Engineer: What surface does this minibinder cover on its target, a bacterial AraC family transcriptional regulator?

The target sequence is MDACDGVYSEIKVKKVKAFKMARYVMLTPNPEDDVNFYMENWARRSGLLDFQPDAVRIGWDFPFAISEMQNRFGLRGYVAAYILPEGFETSCPGVEFADQKEADYAVITIHDPFVAASGRIPNAYKKIMEFLQANGFCEEPKKGILSCFEHVYEKEGVTCMDVYIHVDSVSRADSFTNFS

The starting binder is NFFFYIIKLFIEFALYYMPQLSKQEAEKVIEIAKIILSELKENLDEDDEEVKQAIEGLEKVISKAEEIIEQ

Predicted structure:
């Protein structure tokens, strides 16, 4: 049996409805863990997790997933953001607030993305970029639309990561409204 | 030359994604660009054409990111 069976979902194009977020960027030796810890603390202190205990956290590489920068200059970064539900307000400082416009995304799900063989995440990006190229989905960065983000969650005891990459508008994209 | 390739990638990606940067991200881009710039000026010949091009590109990144911060 192929060891890759069940590791990756089919790639689907989904419409992500507009959302509001609180976000923060860190440059540290372990930026994913550090900024996720920071933002979880903020989400507790701001009242977000009291308001919505299942609030979604997303993240993306900074500055732009250039691993050689990390090795050469010791500059590793990551951005974490909590999606803010409608009706939530806070004066808790220490984050930036931003709006994301509604946009279409190609999405791939990775099962057990952090298994010791670290190739699962880079391979998922390879697969989804090949899908985009094969379908002519070339988008330039736009203000108010994240080009890429990751959502890590648990489903039935398995850690999963959804990778979202912005694509051109697709008339048959499924609605994806869980963020708000 | 691999060193300059990495710097060129940073410059290209920073300029390419500039429209999406938040003010905090723009501040961090400036911080990164200044670190690289300091390394170039301390350790390499500023008369070298590749060094001059890298410095010019990093200064452009800083200038564009400063525009974001000041909005």
């Amino acid at each position: 049996m192929d060891a890759c069976d069940g590791v990756y979902s089919e790639i689907k194009v989904k419409k992500v409805k507009a959302f509001k977020m609180a976000r923060y960027v860190m440059l540290t030796p372990n930026p994913e863990d550090d900024v996720n810890f920071y933002m979880e603390n903020w989400a507790r202190r701001s009242g977000l997790l009291d308001f919505q205990p299942d609030a979604v956290r997303i993240g993306w590489d900074f500055p732009f997933a250039i691993s050689e920068m990390q090795n050469r200059f010791g500059l590793r970064g990551y951005v974490a953001a909590y999606i803010l539900p409608e009706g939530f307000e806070t004066s808790c400082p220490g984050v930036e607030f931003a709006d994301q416009k509604e946009a279409d995304y190609a999405v791939i799900t990775i099962h057990d993305p952090f298994v010791a063989a670290s190739g699962r995440i880079p391979n998922a990006y390879k697969k989804i970029m090949e899908f985009l190229q094969a379908n002519g989905f070339c988008e330039e960065p736009k203000k108010g639309i994240l080009s890429c983000f990751e959502h890590v969650y648990e489903k039935e005891g398995v850690t999963c990561m959804d990778v979202y990459i912005h694509v051109d508008s697709v008339s048959r994209a499924d609605s994806f409204t869980n963020f708000s | 030359n691999f060193f300059f390739y990495i710097i060129k990638l940073f410059i290209e990606f920073a300029l390419y994604y500039m429209p999406q940067l938040s003010k905090q991200e723009a501040e961090k881009v400036i911080e990164i660009a200044k670190i690289i710039l300091s390394e170039l000026k301390e350790n390499l010949d500023e008369d070298d054409e590749e060094v001059k091009q890298a410095i010019e590109g990093l200064e452009k990144v800083i200038s564009k990111a400063e525009e974001i911060i000041e909005q």

Analyst: A largely hydrophobic one. The binder's first two helices cover the target's F62, P63 and F64 loop, flanked by helix residues E68, M69, R72 and F73 and strand residues Y24, V25, L27 and E96. All structures and binding effects here are computed, with nothing measured.

Engineer: Is a candidate with F2->L and Q24->E stronger or weaker than the starting template?

Analyst: Far weaker, by prediction. The binder's F2 rests on target E68, and Q24 on target Y24 and E96. The candidate has no reliable pose, though glutamate might repel E96.

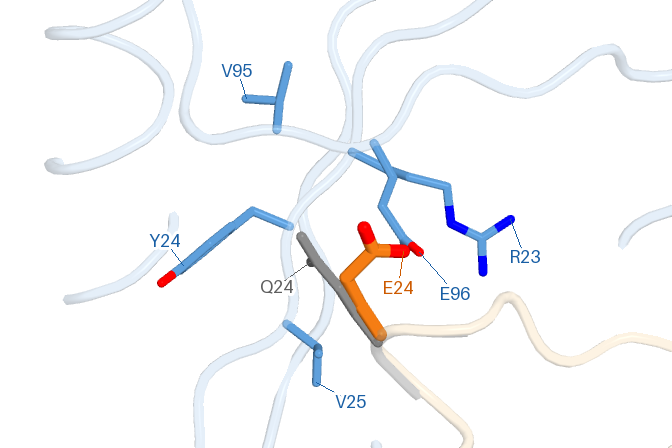
Q24->E is overlaid on the earlier pose near target Y24 and E96, with the old side chain gray, the new orange and target residues blue. The close-ups each come from a single predicted structure, whose polar contacts are dashed; the text counts only contacts that most of the models share.

Engineer: Would E31->R with I32->K, in helix 2, be an upgrade?

Analyst: No, a large predicted downgrade. Binder E31 only grazes target L27, but I32 nestles against target L27, P63 and L75. No convincing complex forms, plausibly because burying lysine's charge there is costly.

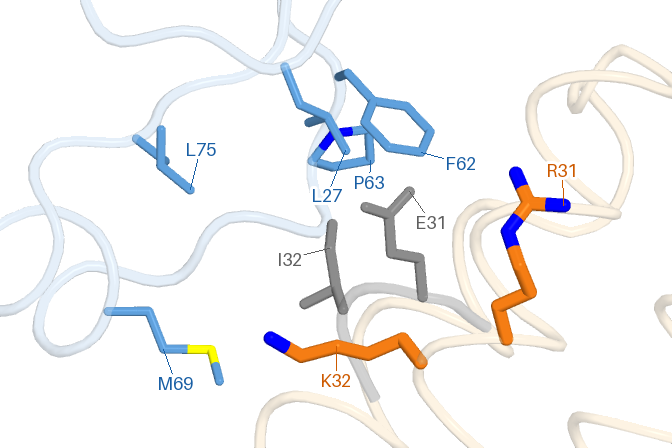
I32->K and E31->R are shown with target L27, P63 and L75.

Engineer: Do F3->L and F10->Y, in helix 1, make a better or worse binder?

Analyst: Neither; predicted binding stays comparable, and the template stands. L3 keeps target R72 but loses F73, while Y10 keeps target P63 and adds M69. Loss and gain may cancel.

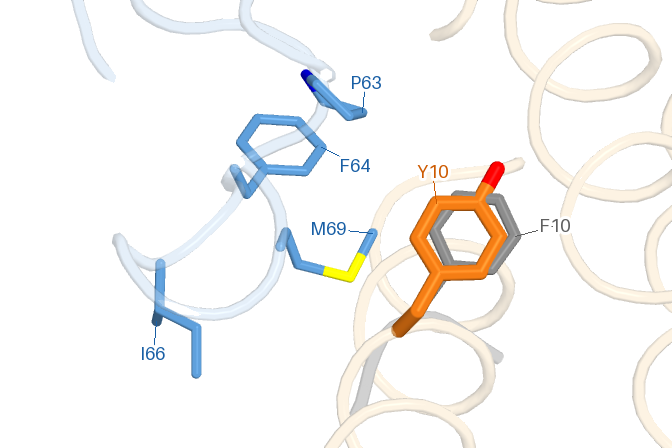
F10->Y is shown with target P63 and M69.

Engineer: Is the candidate with F3->I and Q24->L stronger or weaker?

Analyst: Far stronger in the model, and it becomes the template. I3 retains target R72 and F73. L24, early in helix 2, keeps target Y24 and the backbone hydrogen bond to E96 while adding V25. That nonpolar contact may help, but neither substitution is isolated, and packing shifts elsewhere too.

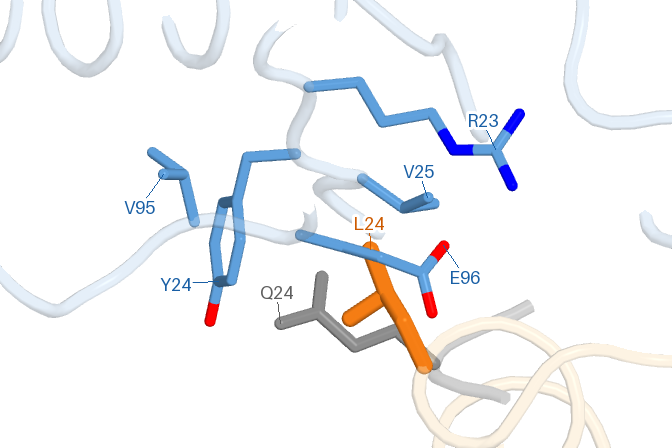
Q24->L is shown with target Y24, V25 and E96.

Engineer: Suppose I35->L and I55->V go in. Is that an upgrade?

Analyst: No, a predicted downgrade. Either side chain at binder position 35 touches target L75, and position 55, in helix 3, makes no lasting target contact. The contacts don't explain the loss.

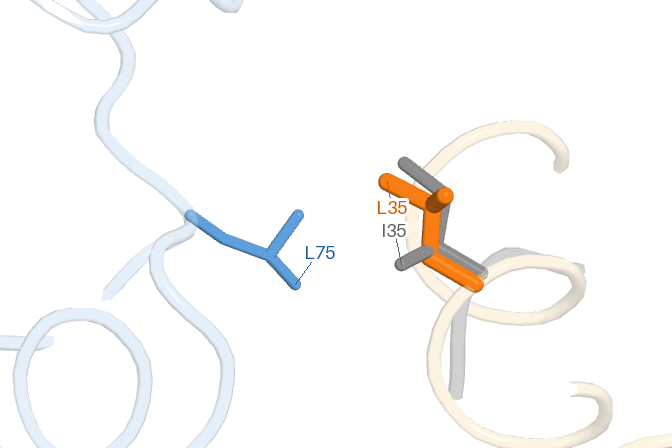
I35->L is shown beside target L75.

Engineer: Do Y17->F and L24->I leave the binder better or worse?

Analyst: Much worse, as modelled. Binder Y17 lies against target F64 and P141, and L24 against the target's strands. Losing a hydroxyl and moving a branch seem mild, but without a trustworthy pose the cause is unclear.

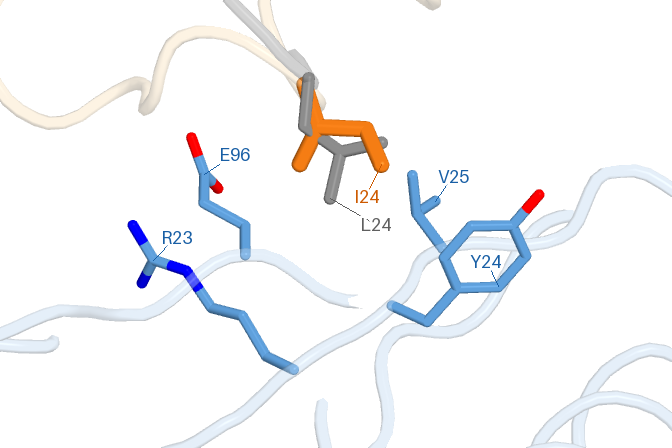
L24->I is shown with target Y24, V25 and E96.

Engineer: Is binding stronger or weaker with F10->Y and I32->Y?

Analyst: The prediction is far weaker, with no settled pose. In the template, F10 touches target F64, and I32 fits among target L27, F62, F64 and A65. Y10 is tolerated in an earlier pairing, so crowding by the bulky Y32 is the likelier cause.

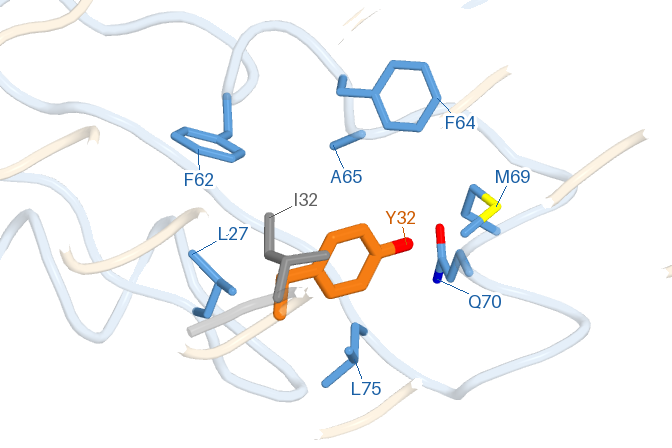
I32->Y is shown among target L27, F62, F64 and A65.

Engineer: Would swapping in F13->T and A14->M be an upgrade?

Analyst: More of a wash, by prediction, so the template stays. In helix 1, T13 keeps target F64 and trades P63 for I66, while M14 keeps target F64 and reaches P63. The longer methionine may make up for the missing ring.

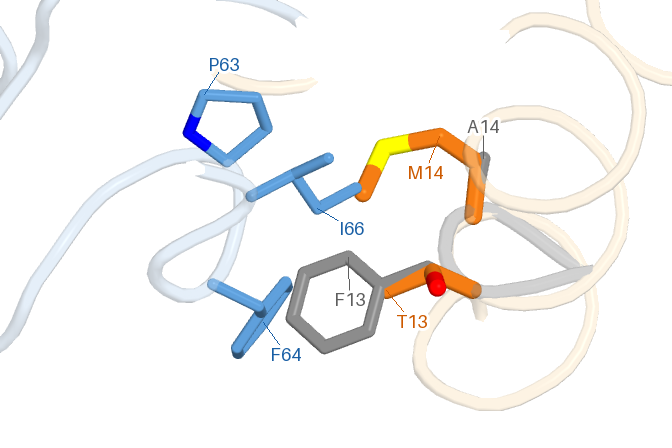
F13->T and A14->M appear with target P63, F64 and I66, the old binder overlaid on the new pose.

Engineer: Is the binder better or worse for K23->R and L24->F?

Analyst: Worse, in the model. R23 makes a backbone hydrogen bond to target E96, which K23 only brushes, while F24 exchanges target V25 for V95. A flat ring may fit these strands less well than leucine.

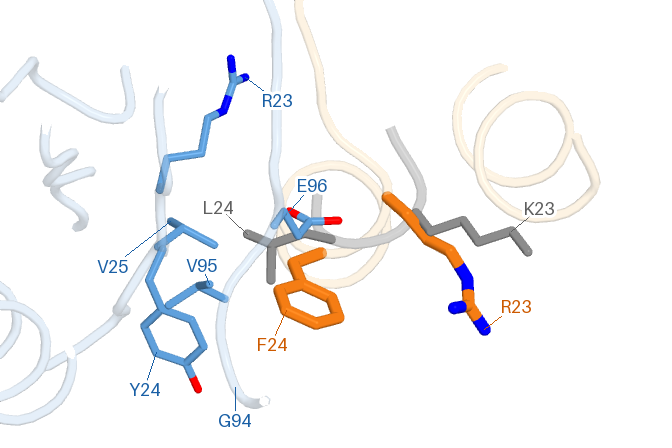
L24->F and K23->R are shown with target V25, V95 and E96.

Engineer: Is a candidate carrying I6->T and L24->D stronger or weaker?

Analyst: It is expected to be far weaker. Binder I6 lies against target E68, M69 and R72, whereas T6 scarcely reaches E68. D24 loses target Y24 and V25 and brings a negative charge near E96. Lost packing and repulsion probably both contribute.

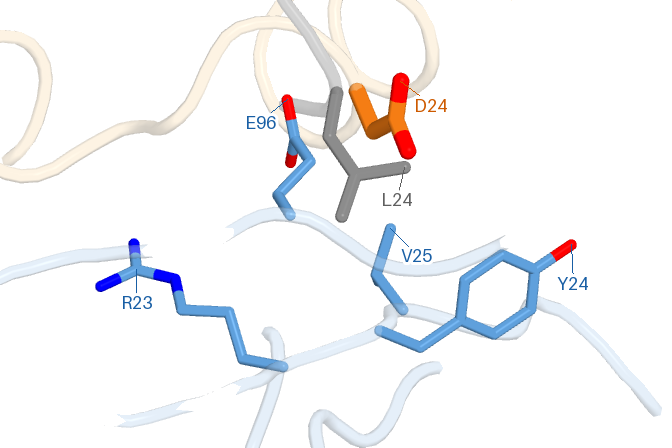
L24->D is shown with target Y24, V25 and E96.

Engineer: Suppose the substitutions are A14->E and I36->T. An upgrade?

Analyst: No, a steep computed downgrade. Binder A14 sits on target F64, and I36 on target M69 and F73. The candidate cannot be placed reliably, perhaps because both substitutions put polar groups against oily surfaces.

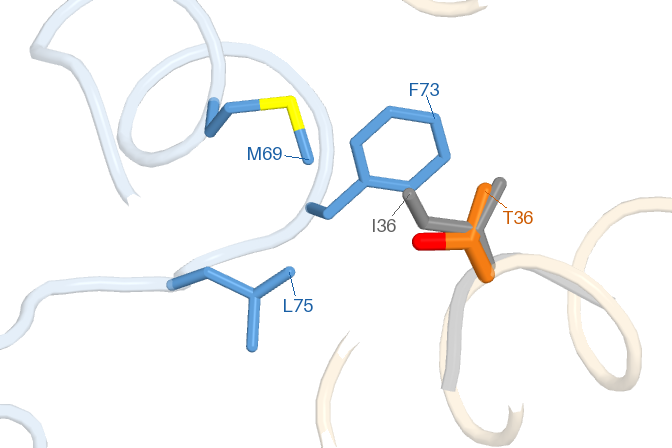
I36->T is overlaid on the earlier pose beside target M69 and F73.

Engineer: Do K28->V and E31->K make it a better or worse binder?

Analyst: A much worse one, by prediction, with no dependable pose. Binder K28 stretches across target V25, L27 and F62 and hydrogen bonds to V25's backbone, while E31 touches target L27. Valine lacks that reach and that amine, though the charge reversal at 31 may matter too.

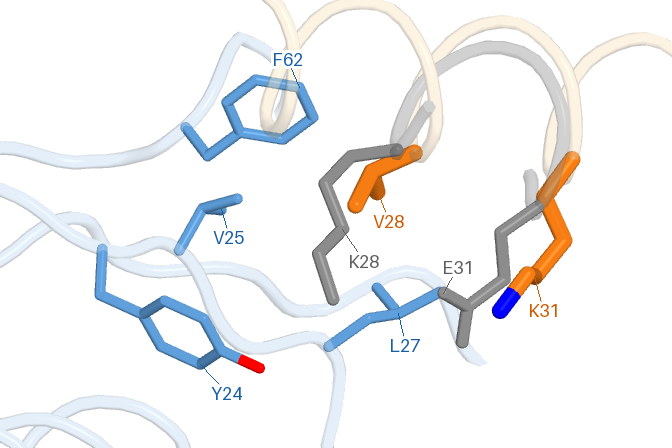
K28->V and E31->K are shown with target V25, L27 and F62.

Engineer: Stronger or weaker with I6->M and F10->L?

Analyst: Weaker, as computed. M6 keeps target E68 but swaps M69 and R72 for I66. L10 keeps target F64 and adds M69, yet binder F13, Y17 and L21 all lose F64. Thinner coverage of that ring may be the cost.

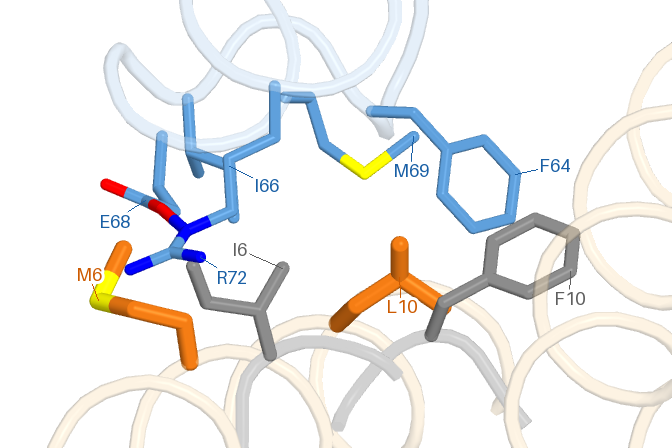
I6->M and F10->L are shown with target F64, I66, E68 and M69.

Engineer: Would F10->Y together with L24->E be an upgrade?

Analyst: No, a large modelled downgrade, and the pose is uncertain. The template's F10 meets target F64, and its L24 meets target Y24, V25 and E96. Repulsion from E96 would fit the other candidates with an acid at 24.

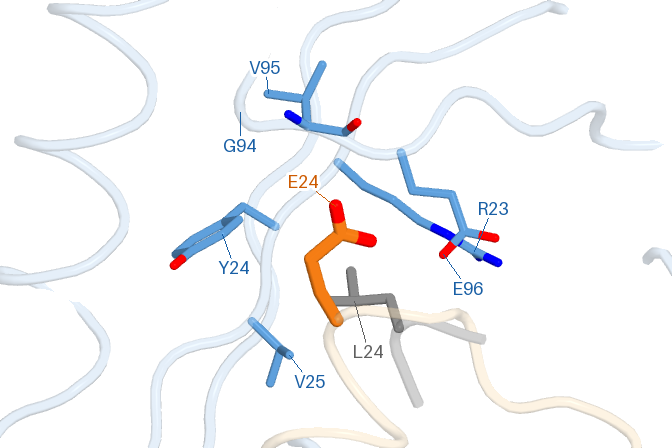
L24->E is shown with target Y24, V25 and E96.

Engineer: Do F13->L and L24->S give a better or worse binder?

Analyst: A worse one, the model predicts. L13 touches target I66 instead of P63 and F64. S24 keeps the backbone bond to target E96 but loses Y24 and V25, suggesting that this bond cannot replace side-chain packing.

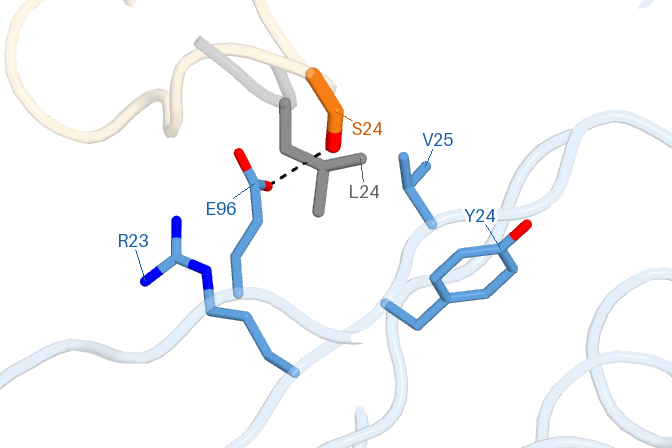
L24->S is shown with target Y24, V25 and E96.

Engineer: Is the candidate with I3->W and E39->D stronger or weaker?

Analyst: Stronger, by prediction, and it becomes the template. W3 keeps target R72 and F73 and adds E68. D39 touches target F73 as E39 does, while binder I36 loses that contact. Tryptophan's broad ring may cover the target helix better, though the pair cannot be separated.

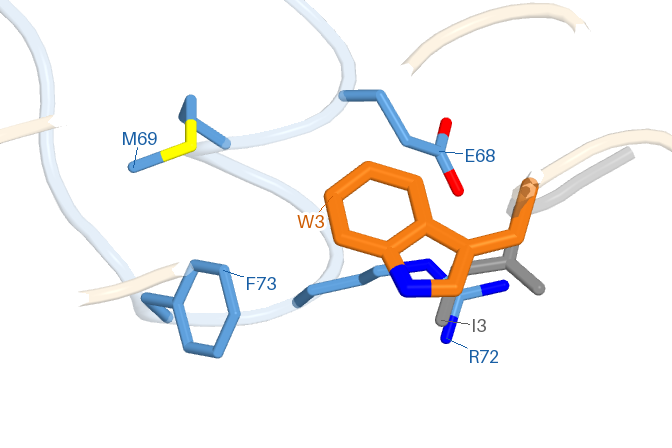
I3->W is shown with target E68, R72 and F73.

Engineer: Suppose F13->L comes with V29->I. Is that an upgrade?

Analyst: No, a large predicted downgrade. Both positions still touch target F64, but L13 loses target P63. Unlike the earlier T13, it has no M14 beside it to compensate, although the extra bulk of I29 could also be responsible.

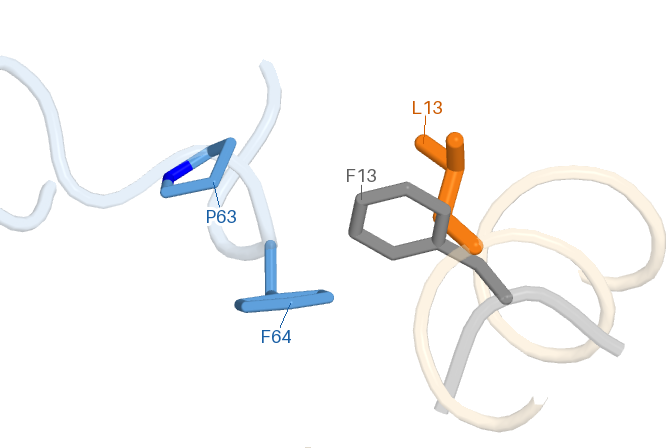
F13->L is shown with target P63 and F64.

Engineer: Do K28->A and I35->L turn it into a better or worse binder?

Analyst: A far worse one, as modelled. A28 still meets target V25, L27 and F62, presumably with less surface, while L35 keeps target F73 but loses M69. Both candidates carrying L35 fall behind, so alanine may not be the sole cause.

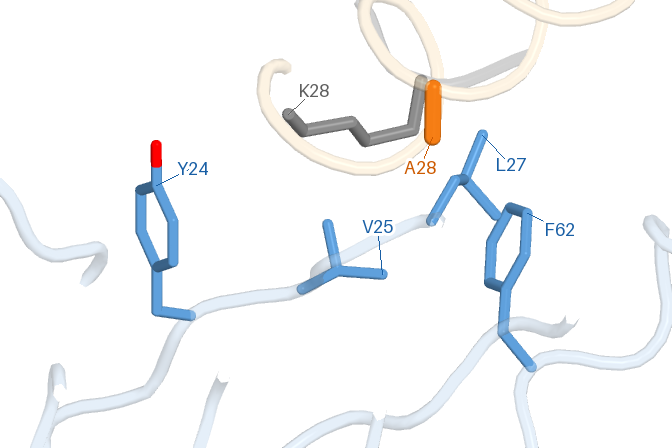
K28->A is shown with target V25, L27 and F62.

Engineer: Which design comes out best overall?

Analyst: The template carrying F3->W, Q24->L and E39->D, predicted to bind far better than the start, with a confidently modelled interface.

Its sequence is NFWFYIIKLFIEFALYYMPQLSKLEAEKVIEIAKIILSDLKENLDEDDEEVKQAIEGLEKVISKAEEIIEQ

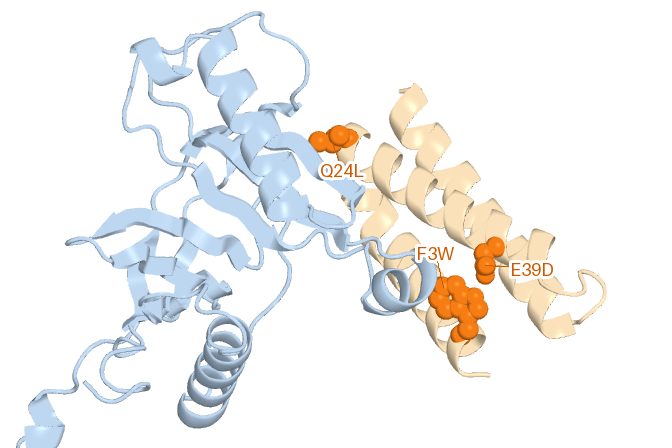
The whole final complex shows the target in pale blue and the binder in pale orange, with side chains that differ from the start as orange spheres.

Engineer: What does this target want from a binder?

Analyst: The predictions favor close nonpolar packing across three patches, though paired substitutions make each preference an inference. On the target's strands, they favor leucine at binder position 24, reaching target Y24 and V25, and a long lysine at 28. Around the target's F64 loop, they favor aromatics at binder positions 10, 13 and 17, with isoleucine at 32. Along the target's helix, they favor tryptophan at binder position 3, accompanied by D39, and isoleucines at 6, 35 and 36.

They disfavor acids at binder position 24, near target E96, along with polar or charged replacements at 6, 14, 32 and 36 and shorter side chains at 28. Hydrophobicity alone appears insufficient: even candidates exchanging leucine and isoleucine lose predicted binding, so the shape of each side chain needs to suit its patch.